# A nanobody against a DUF4240 domain-containing protein

The target is a DUF4240 domain-containing protein from Gammaproteobacteria.

Target sequence: MKDPWNPINEELREWAFDADALWPTQDFDLAVGELYLSEIILELASDDSCPKQRFFVRCAYLIVGDAVRTDYKTESKDDVEVFLEKAEKTGNTFLLKFVEHSKDLIQKPSKFDYDQWCDGGLANAQFKS

Starting nanobody, numbered sequentially along the chain: ELQLVESGGGLVQAGGSLTVSCAASGSILRLSYMGWSRQAPGKERELVAEITRHGSTNYADTVKGRFTISRDNAKNTLYLQMNSLKPEDTAMYYCAANLLTSTGGNEYDYWGQGTQVTVSG

Computed backbone of the complex, before any changes:
């Protein structure tokens, strides 16, 4: 990965399917958790064969959580709603739950909690046995 | 604790250019947005420019087209490039940031001590 701060789709896909790959940088979820990467995030988060599927589900939560807590300063409400519509259309169980949680947060933004939305709490809970 | 340190201020003639920088003591990826504000003597502090961690920008009408905000995530640095400077741009320029951990969401949590920009002319 040439520049971990500005990854491209092919680099993310290669990294995601390399089970032995090292983390490109500290806080890599913050580098990837950006709406302009939404298509690759949803592709990999909806792929149950992806070794790093959990990481991309975490990136989806981070995008929505930060947008809602900032009253859509970081991403517009319309763009967030389009992102949720695309996530729902994947039909993936983890992303359907992400959409459910996101709709609840949008209705009650005061429910925002950093550990749950931006530090993997809700995403990680979906992958617990 | 995050620290923000501005530099690059100074004296410049009207019509000139100047770039100010803000160095962060930690990763700026954890900052949801950063910005530059300014305060002239006897005036209220005003927002000049802000940038989200995704690169979306917003500018005050008084500087739009003349100033450019940018950030470098690898160097943990925020920049303000100021062109076509006017005497009314004379102020103390402050760097500020909002943490992802902030529950308030719409407030700047951390402020630098400022760098003076003086436009003569």
């Amino acid at each position: 990965m040439k520049d971990p701060w500005n990854p491209i789709n092919e680099e993310l896909r290669e990294w995601a399917f390399d089970a032995d790959a090292l983390w490109p940088t500290q806080d890599f979820d913050l580098a990837v958790g950006e709406l302009y990467l939404s298509e690759i995030i949803l592709e990999l988060a909806s792929d149950d064969s992806c070794p790093k599927q959990r990481f991309f589900v975490r990136c989806a939560y981070l995008i929505v959580g930060d947008a809602v807590r900032t009253d859509y300063k970081t991403e517009s409400k319309d763009d967030v709603e389009v992102f949720l519509e695309k996530a729902e259309k994947t039909g993936n169980t983890f992303l359907l739950k992400f959409v459910e949680h996101s709709k609840d947060l949008i209705q009650k933004p005061s429910k925002f909690d950093y550990d749950q939305w931006c530090d993997g709490g809700l995403a990680n809970a979906q992958f617990k046995s | 604790e995050l620290q923000l340190v501005e530099s690059g201020g100074g004296l410049v003639q009207a019509g000139g250019s100047l770039t100010v920088s803000c160095a962060a003591s930690g990763s700026i990826l954890r900052l949801s947005y950063m910005g530059w504000s300014r305060q002239a003597p006897g005036k209220e502090r005003e927002l000049v420019a802000e940038i989200t961690r995704h690169g979306s920008t917003n500018y005050a009408d008084t500087v739009k087209g003349r100033f450019t905000i940018s950030r470098d995530n690898a160097k943990n640095t925020l920049y303000l490039q100021m062109n076509s400077l006017k005497p009314e741009d004379t102020a103390m320029y402050y760097c500020a940031a909002n943490l992802l951990t902030s529950t308030g969401g719409n407030e700047y949590d951390y402020w630098g001590q400022g760098t003076q920009v003086t436009v003569s002319g």

All structures and binding changes here are computed from predicted interfaces, not measured.

The starting design engages the target with all three binding loops. In CDR1, R30 forms a salt bridge with target D27, and S32 hydrogen-bonds to target D66 and R69. In CDR2, E50 and R53 pair with target K73 and D66, respectively. CDR3 lies against target R69 and a patch containing L30, Y114 and C118.

Each variant adds one mutation to the baseline, the best design so far.

## G to S at position 104

G104 in CDR3 only grazes target R69. In silico, serine should raise affinity, and this variant becomes the baseline. S104 is equally peripheral, although binder L29 gains packing against target A31. The local contacts do not explain the improvement.

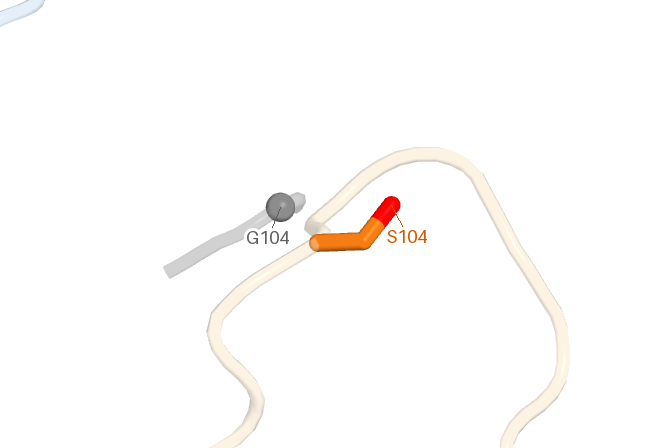
G to S at position 104, old side chain gray and new orange, with no target residue (blue in other close-ups) near enough to draw. In every panel, a dashed line is a polar contact in that particular model; the discussion ignores those that don't recur across predictions.

## Y to I at position 33

Y33 in CDR1 rests against target K73. Compared with the baseline, isoleucine is predicted to reduce affinity. I33 touches target T70 as well as K73, but a short branched chain may cover the lysine less well than a flat ring does.

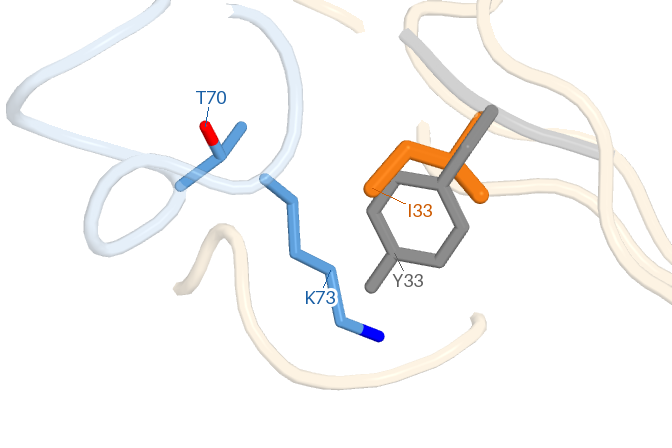
Y to I at position 33, with target T70 and K73.

## L to T at position 99

L99 in CDR3 makes marginal contact with target R69. The threonine variant yields a large predicted affinity gain and is carried forward. The backbone of T99 hydrogen-bonds to R69, so the smaller, beta-branched residue probably helps by positioning the main chain.

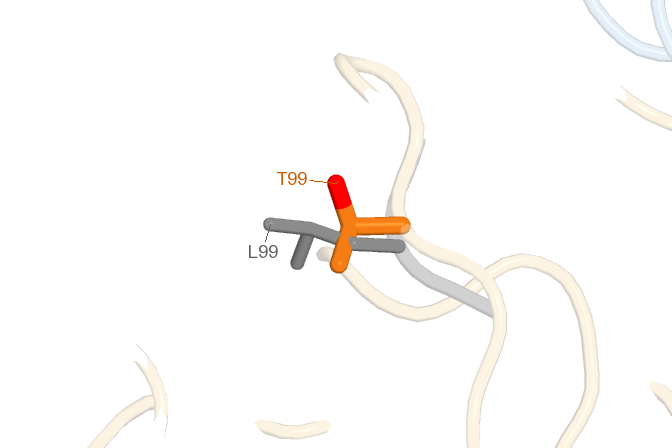
L to T at position 99, with no target residue near enough to draw.

## L to F at position 100

L100 in CDR3 nestles against target L30, D66 and Y114. In silico, phenylalanine should lower affinity sharply. The ring also reaches target L62, but binder L29 and T52 lose packing. Its bulk may shift the neighboring loops.

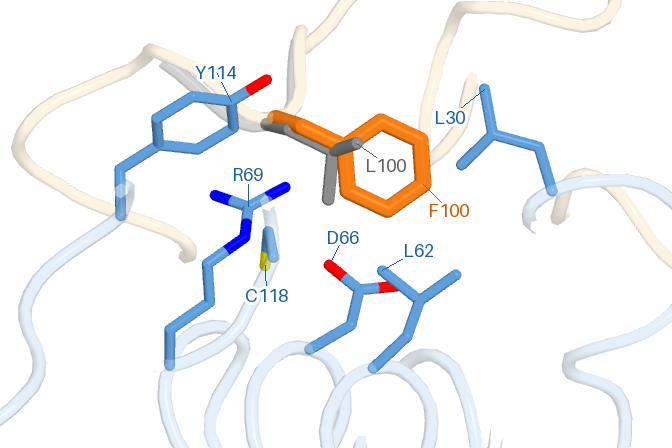
L to F at position 100, with target L30, L62, D66 and Y114.

## R to S at position 53

R53 in CDR2 forms a salt bridge with target D66. Serine is predicted to reduce affinity greatly. S53 merely brushes target L30 and E34, and binder L29 and T52 lose contacts. Removal of the charge pair is the likely main cost.

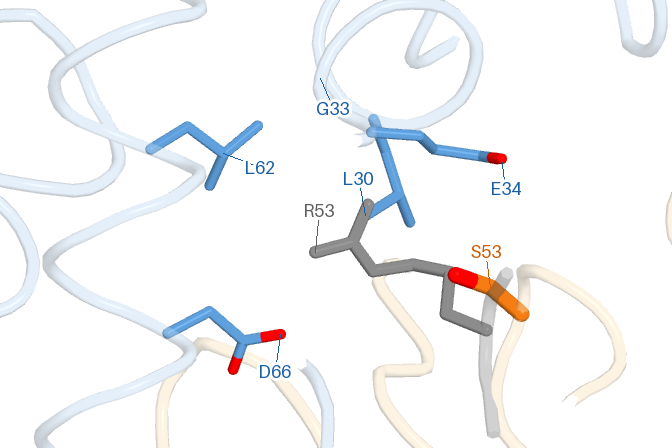
R to S at position 53, with target L30, E34 and D66.

## G to R at position 105

G105 in CDR3 lightly touches target R69 and T70. The arginine variant shows a predicted affinity loss. R105 adds a salt bridge with target D71 and hydrogen bonds to the target backbone at V68 and R69. These may not repay the cost of immobilizing a long side chain and giving up glycine's backbone freedom.

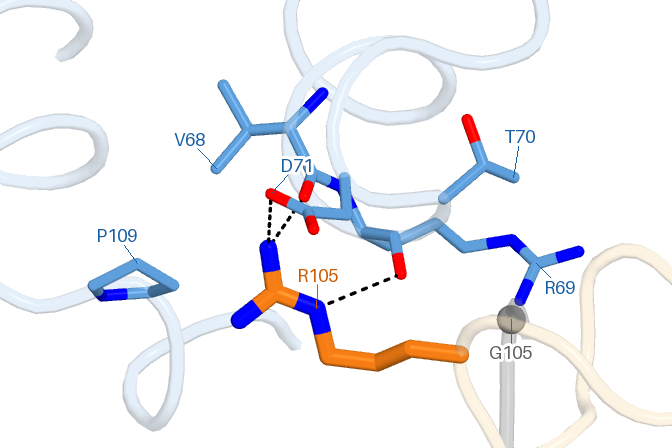
G to R at position 105, with target V68, R69, T70 and D71.

## L to I at position 100

This mutation moves the branch point of the side chain lying against target L30, D66 and Y114. In silico, it should raise affinity, and it joins the baseline. I100 trades target L30 for C118 and makes a backbone hydrogen bond to target R69, while binder E50 gains packing against target K73. Beta-branching may steady the loop without adding bulk.

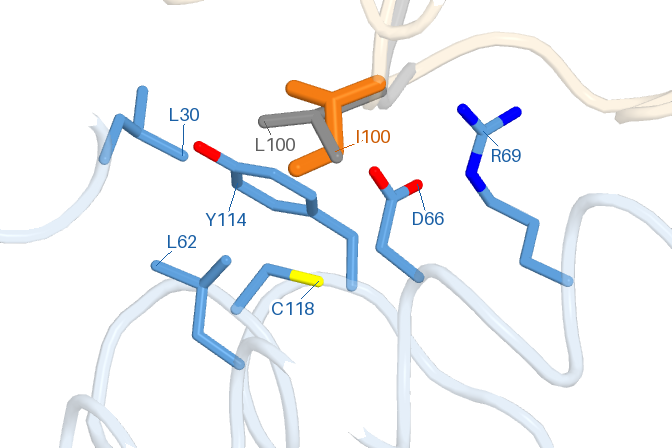
L to I at position 100, with target L30, D66, R69, Y114 and C118.

## N to S at position 98

N98 in CDR3 hydrogen-bonds to target R69. Against the new baseline, serine is predicted to reduce affinity greatly. The complex cannot be modelled reliably, but serine may be too short to keep the bond.

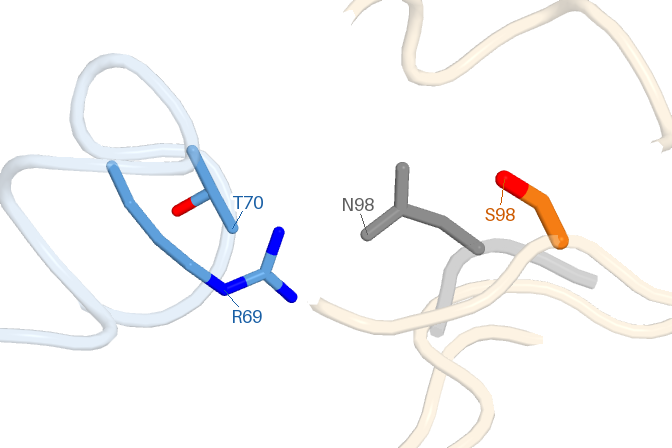
N to S at position 98, with target R69 and T70.

## L to F at position 29

L29 in CDR1 sits among target W5, D27, L30 and A31. The phenylalanine variant gives a predicted affinity loss. F29 keeps all but the D27 contact. Hydrogen bonds appear elsewhere, but binder I100 leaves target C118, suggesting that the ring alters how the nanobody sits.

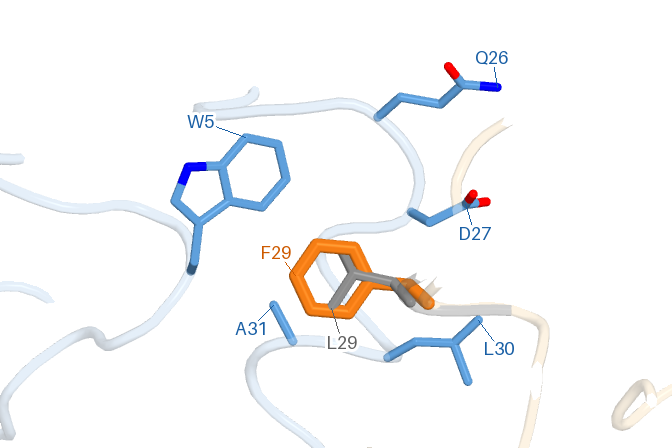
L to F at position 29, with target W5, D27, L30 and A31.

## Y to S at position 33

This mutation removes the ring that lies against target K73. In silico, it should lower affinity steeply. No dependable binding arrangement emerges. Since isoleucine carries a milder penalty, nonpolar surface against the lysine probably matters.

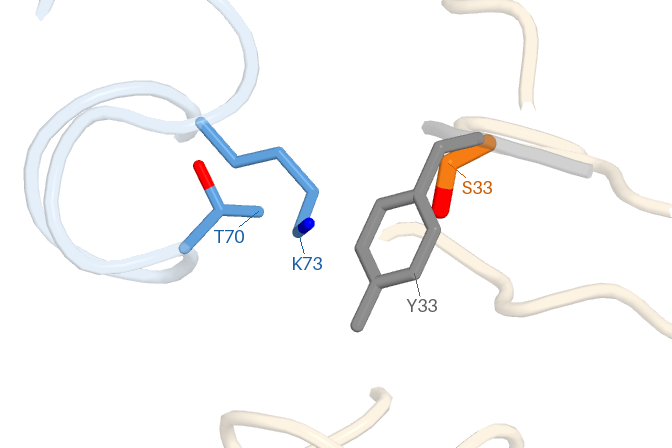
Y to S at position 33, laid onto the earlier design's pose, with target T70 and K73.

## T to G at position 101

T101 in CDR3 leans on target Y114. Glycine is predicted to reduce affinity greatly. G101 scarcely reaches the tyrosine, and binder S27 and L29 lose contact with target D27. Lost packing and a looser loop could both contribute.

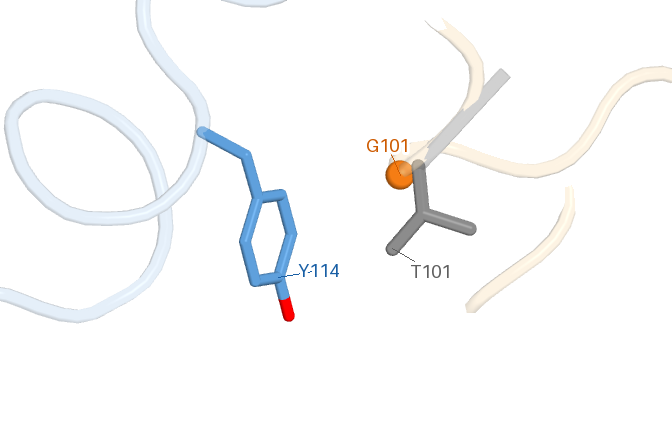
T to G at position 101, with target Y114.

## L to S at position 29

L29 offers a nonpolar side chain to target W5, D27, L30 and A31. The serine variant brings a predicted affinity loss. S29 keeps W5 and hydrogen-bonds to D27 but gives up L30 and A31, while binder S27 and R30 lose hydrogen bonds. The new contacts apparently fail to compensate.

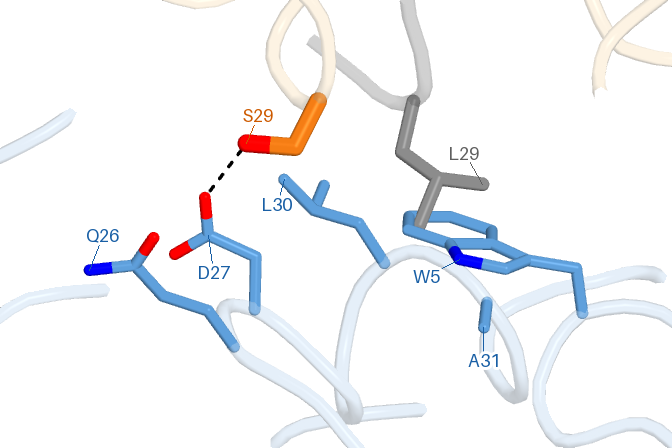
L to S at position 29, with target W5, D27, L30 and A31.

## I to D at position 100

I100 fits against target D66, Y114 and C118, with its backbone bonded to target R69. In silico, aspartate should lower affinity severely. The resulting geometry is uncertain, but a carboxylate would probably be costly to bury and repelled by D66.

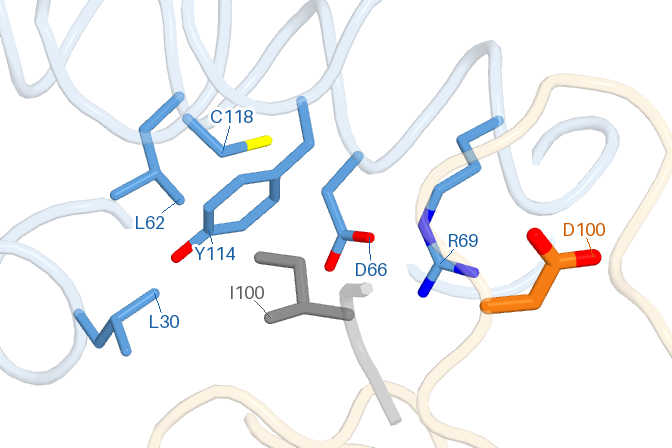
I to D at position 100, laid onto the earlier design's pose, with target D66, R69, Y114 and C118.

## I to Q at position 100

Here a neutral amide replaces the hydrocarbon touching target D66, Y114 and C118. The mutation is predicted to reduce affinity greatly. Again the nanobody cannot be placed with confidence. The result suggests that polarity suits this site poorly even without a charge.

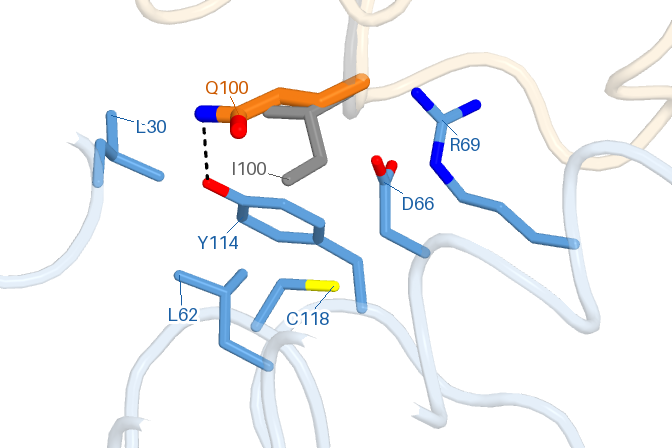
I to Q at position 100, with target D66, R69, Y114 and C118.

## I to W at position 100

An indole takes isoleucine's place beside target D66, Y114 and C118. The variant shows a large predicted affinity loss. W100 keeps the backbone bond to target R69 and reaches target L30 and L62, but loses C118. As with phenylalanine, the ring may be too bulky to sit well.

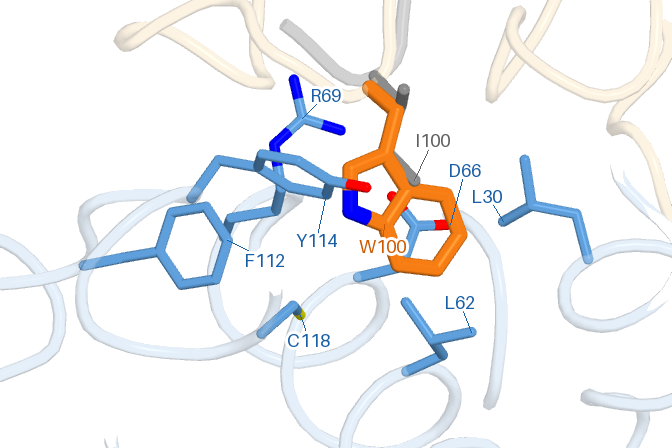
I to W at position 100, with target L30, L62, D66, R69, Y114 and C118.

## G to R at position 105, alongside I100

G105 still skims target R69 and T70 in a baseline that now carries I100. In silico, arginine should lower affinity sharply. R105 again pairs with target D71, but without its earlier bonds to the target backbone, and binder E50 loses packing against target K73. These differences may explain the larger penalty.

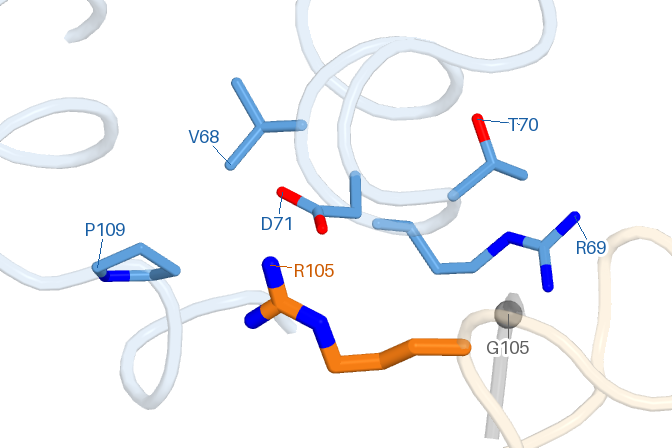
G to R at position 105, with target R69, T70 and D71.

## N to W at position 98

Tryptophan replaces the asparagine bonded to target R69. It is predicted to reduce affinity greatly. No trustworthy structure results, but the indole lacks asparagine's acceptor oxygen and may crowd the site.

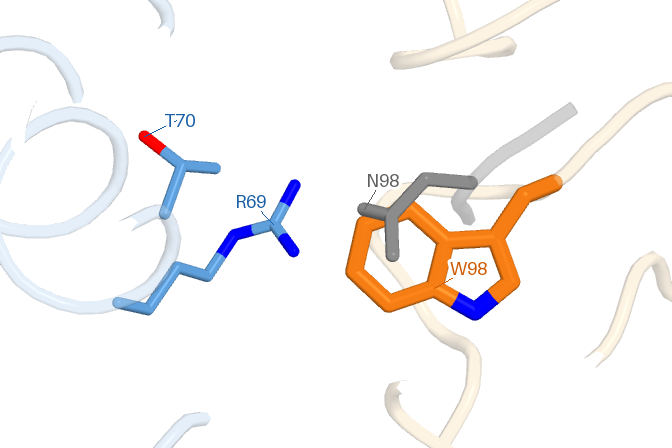
N to W at position 98, with target R69 and T70.

## T to D at position 52

T52 in CDR2 makes glancing contact with target K73. The aspartate variant gives a large predicted affinity loss. Its placement is unresolved, so contacts offer no explanation. One possibility is repulsion from binder E50, which already pairs with that lysine.

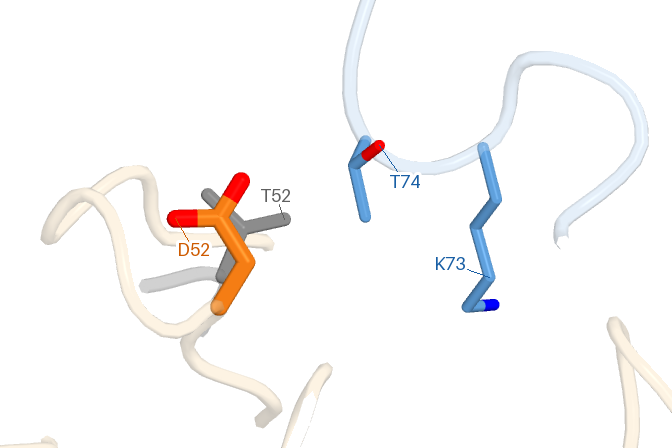
T to D at position 52, with target K73 and T74.

## The resulting design and what the target favors

The best design combines G to S at position 104, L to T at position 99 and L to I at position 100. It has a confidently modelled interface and far better predicted affinity than the start.

Final sequence: ELQLVESGGGLVQAGGSLTVSCAASGSILRLSYMGWSRQAPGKERELVAEITRHGSTNYADTVKGRFTISRDNAKNTLYLQMNSLKPEDTAMYYCAANTITSTSGNEYDYWGQGTQVTVSG

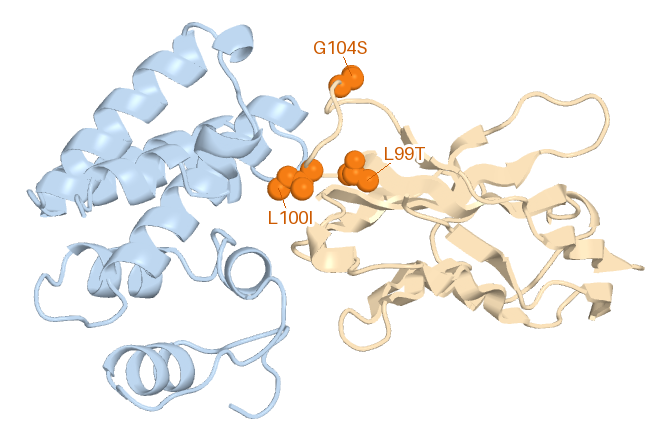
The final complex, target pale blue and binder pale orange, with side chains that differ from the start as orange spheres.

The predictions favor a CDR3 that hydrogen-bonds to target R69 through N98 and the backbones of T99 and I100. Position 100 does best with a medium-sized aliphatic side chain, and T101 adds packing against target Y114. Serine is preferred to glycine at 104, for unclear reasons.

In the other loops, they favor leucine at 29 against target W5, L30 and A31, tyrosine at 33 against target K73, and arginine at 53 to pair with target E34 and D66.

They disfavor aromatic or polar replacements at 29 and 100, smaller side chains at 33, 53, 98 and 101, tryptophan at 98, aspartate at 52 and arginine at 105. On this surface, an added contact appears worthwhile only when the surrounding fit is preserved.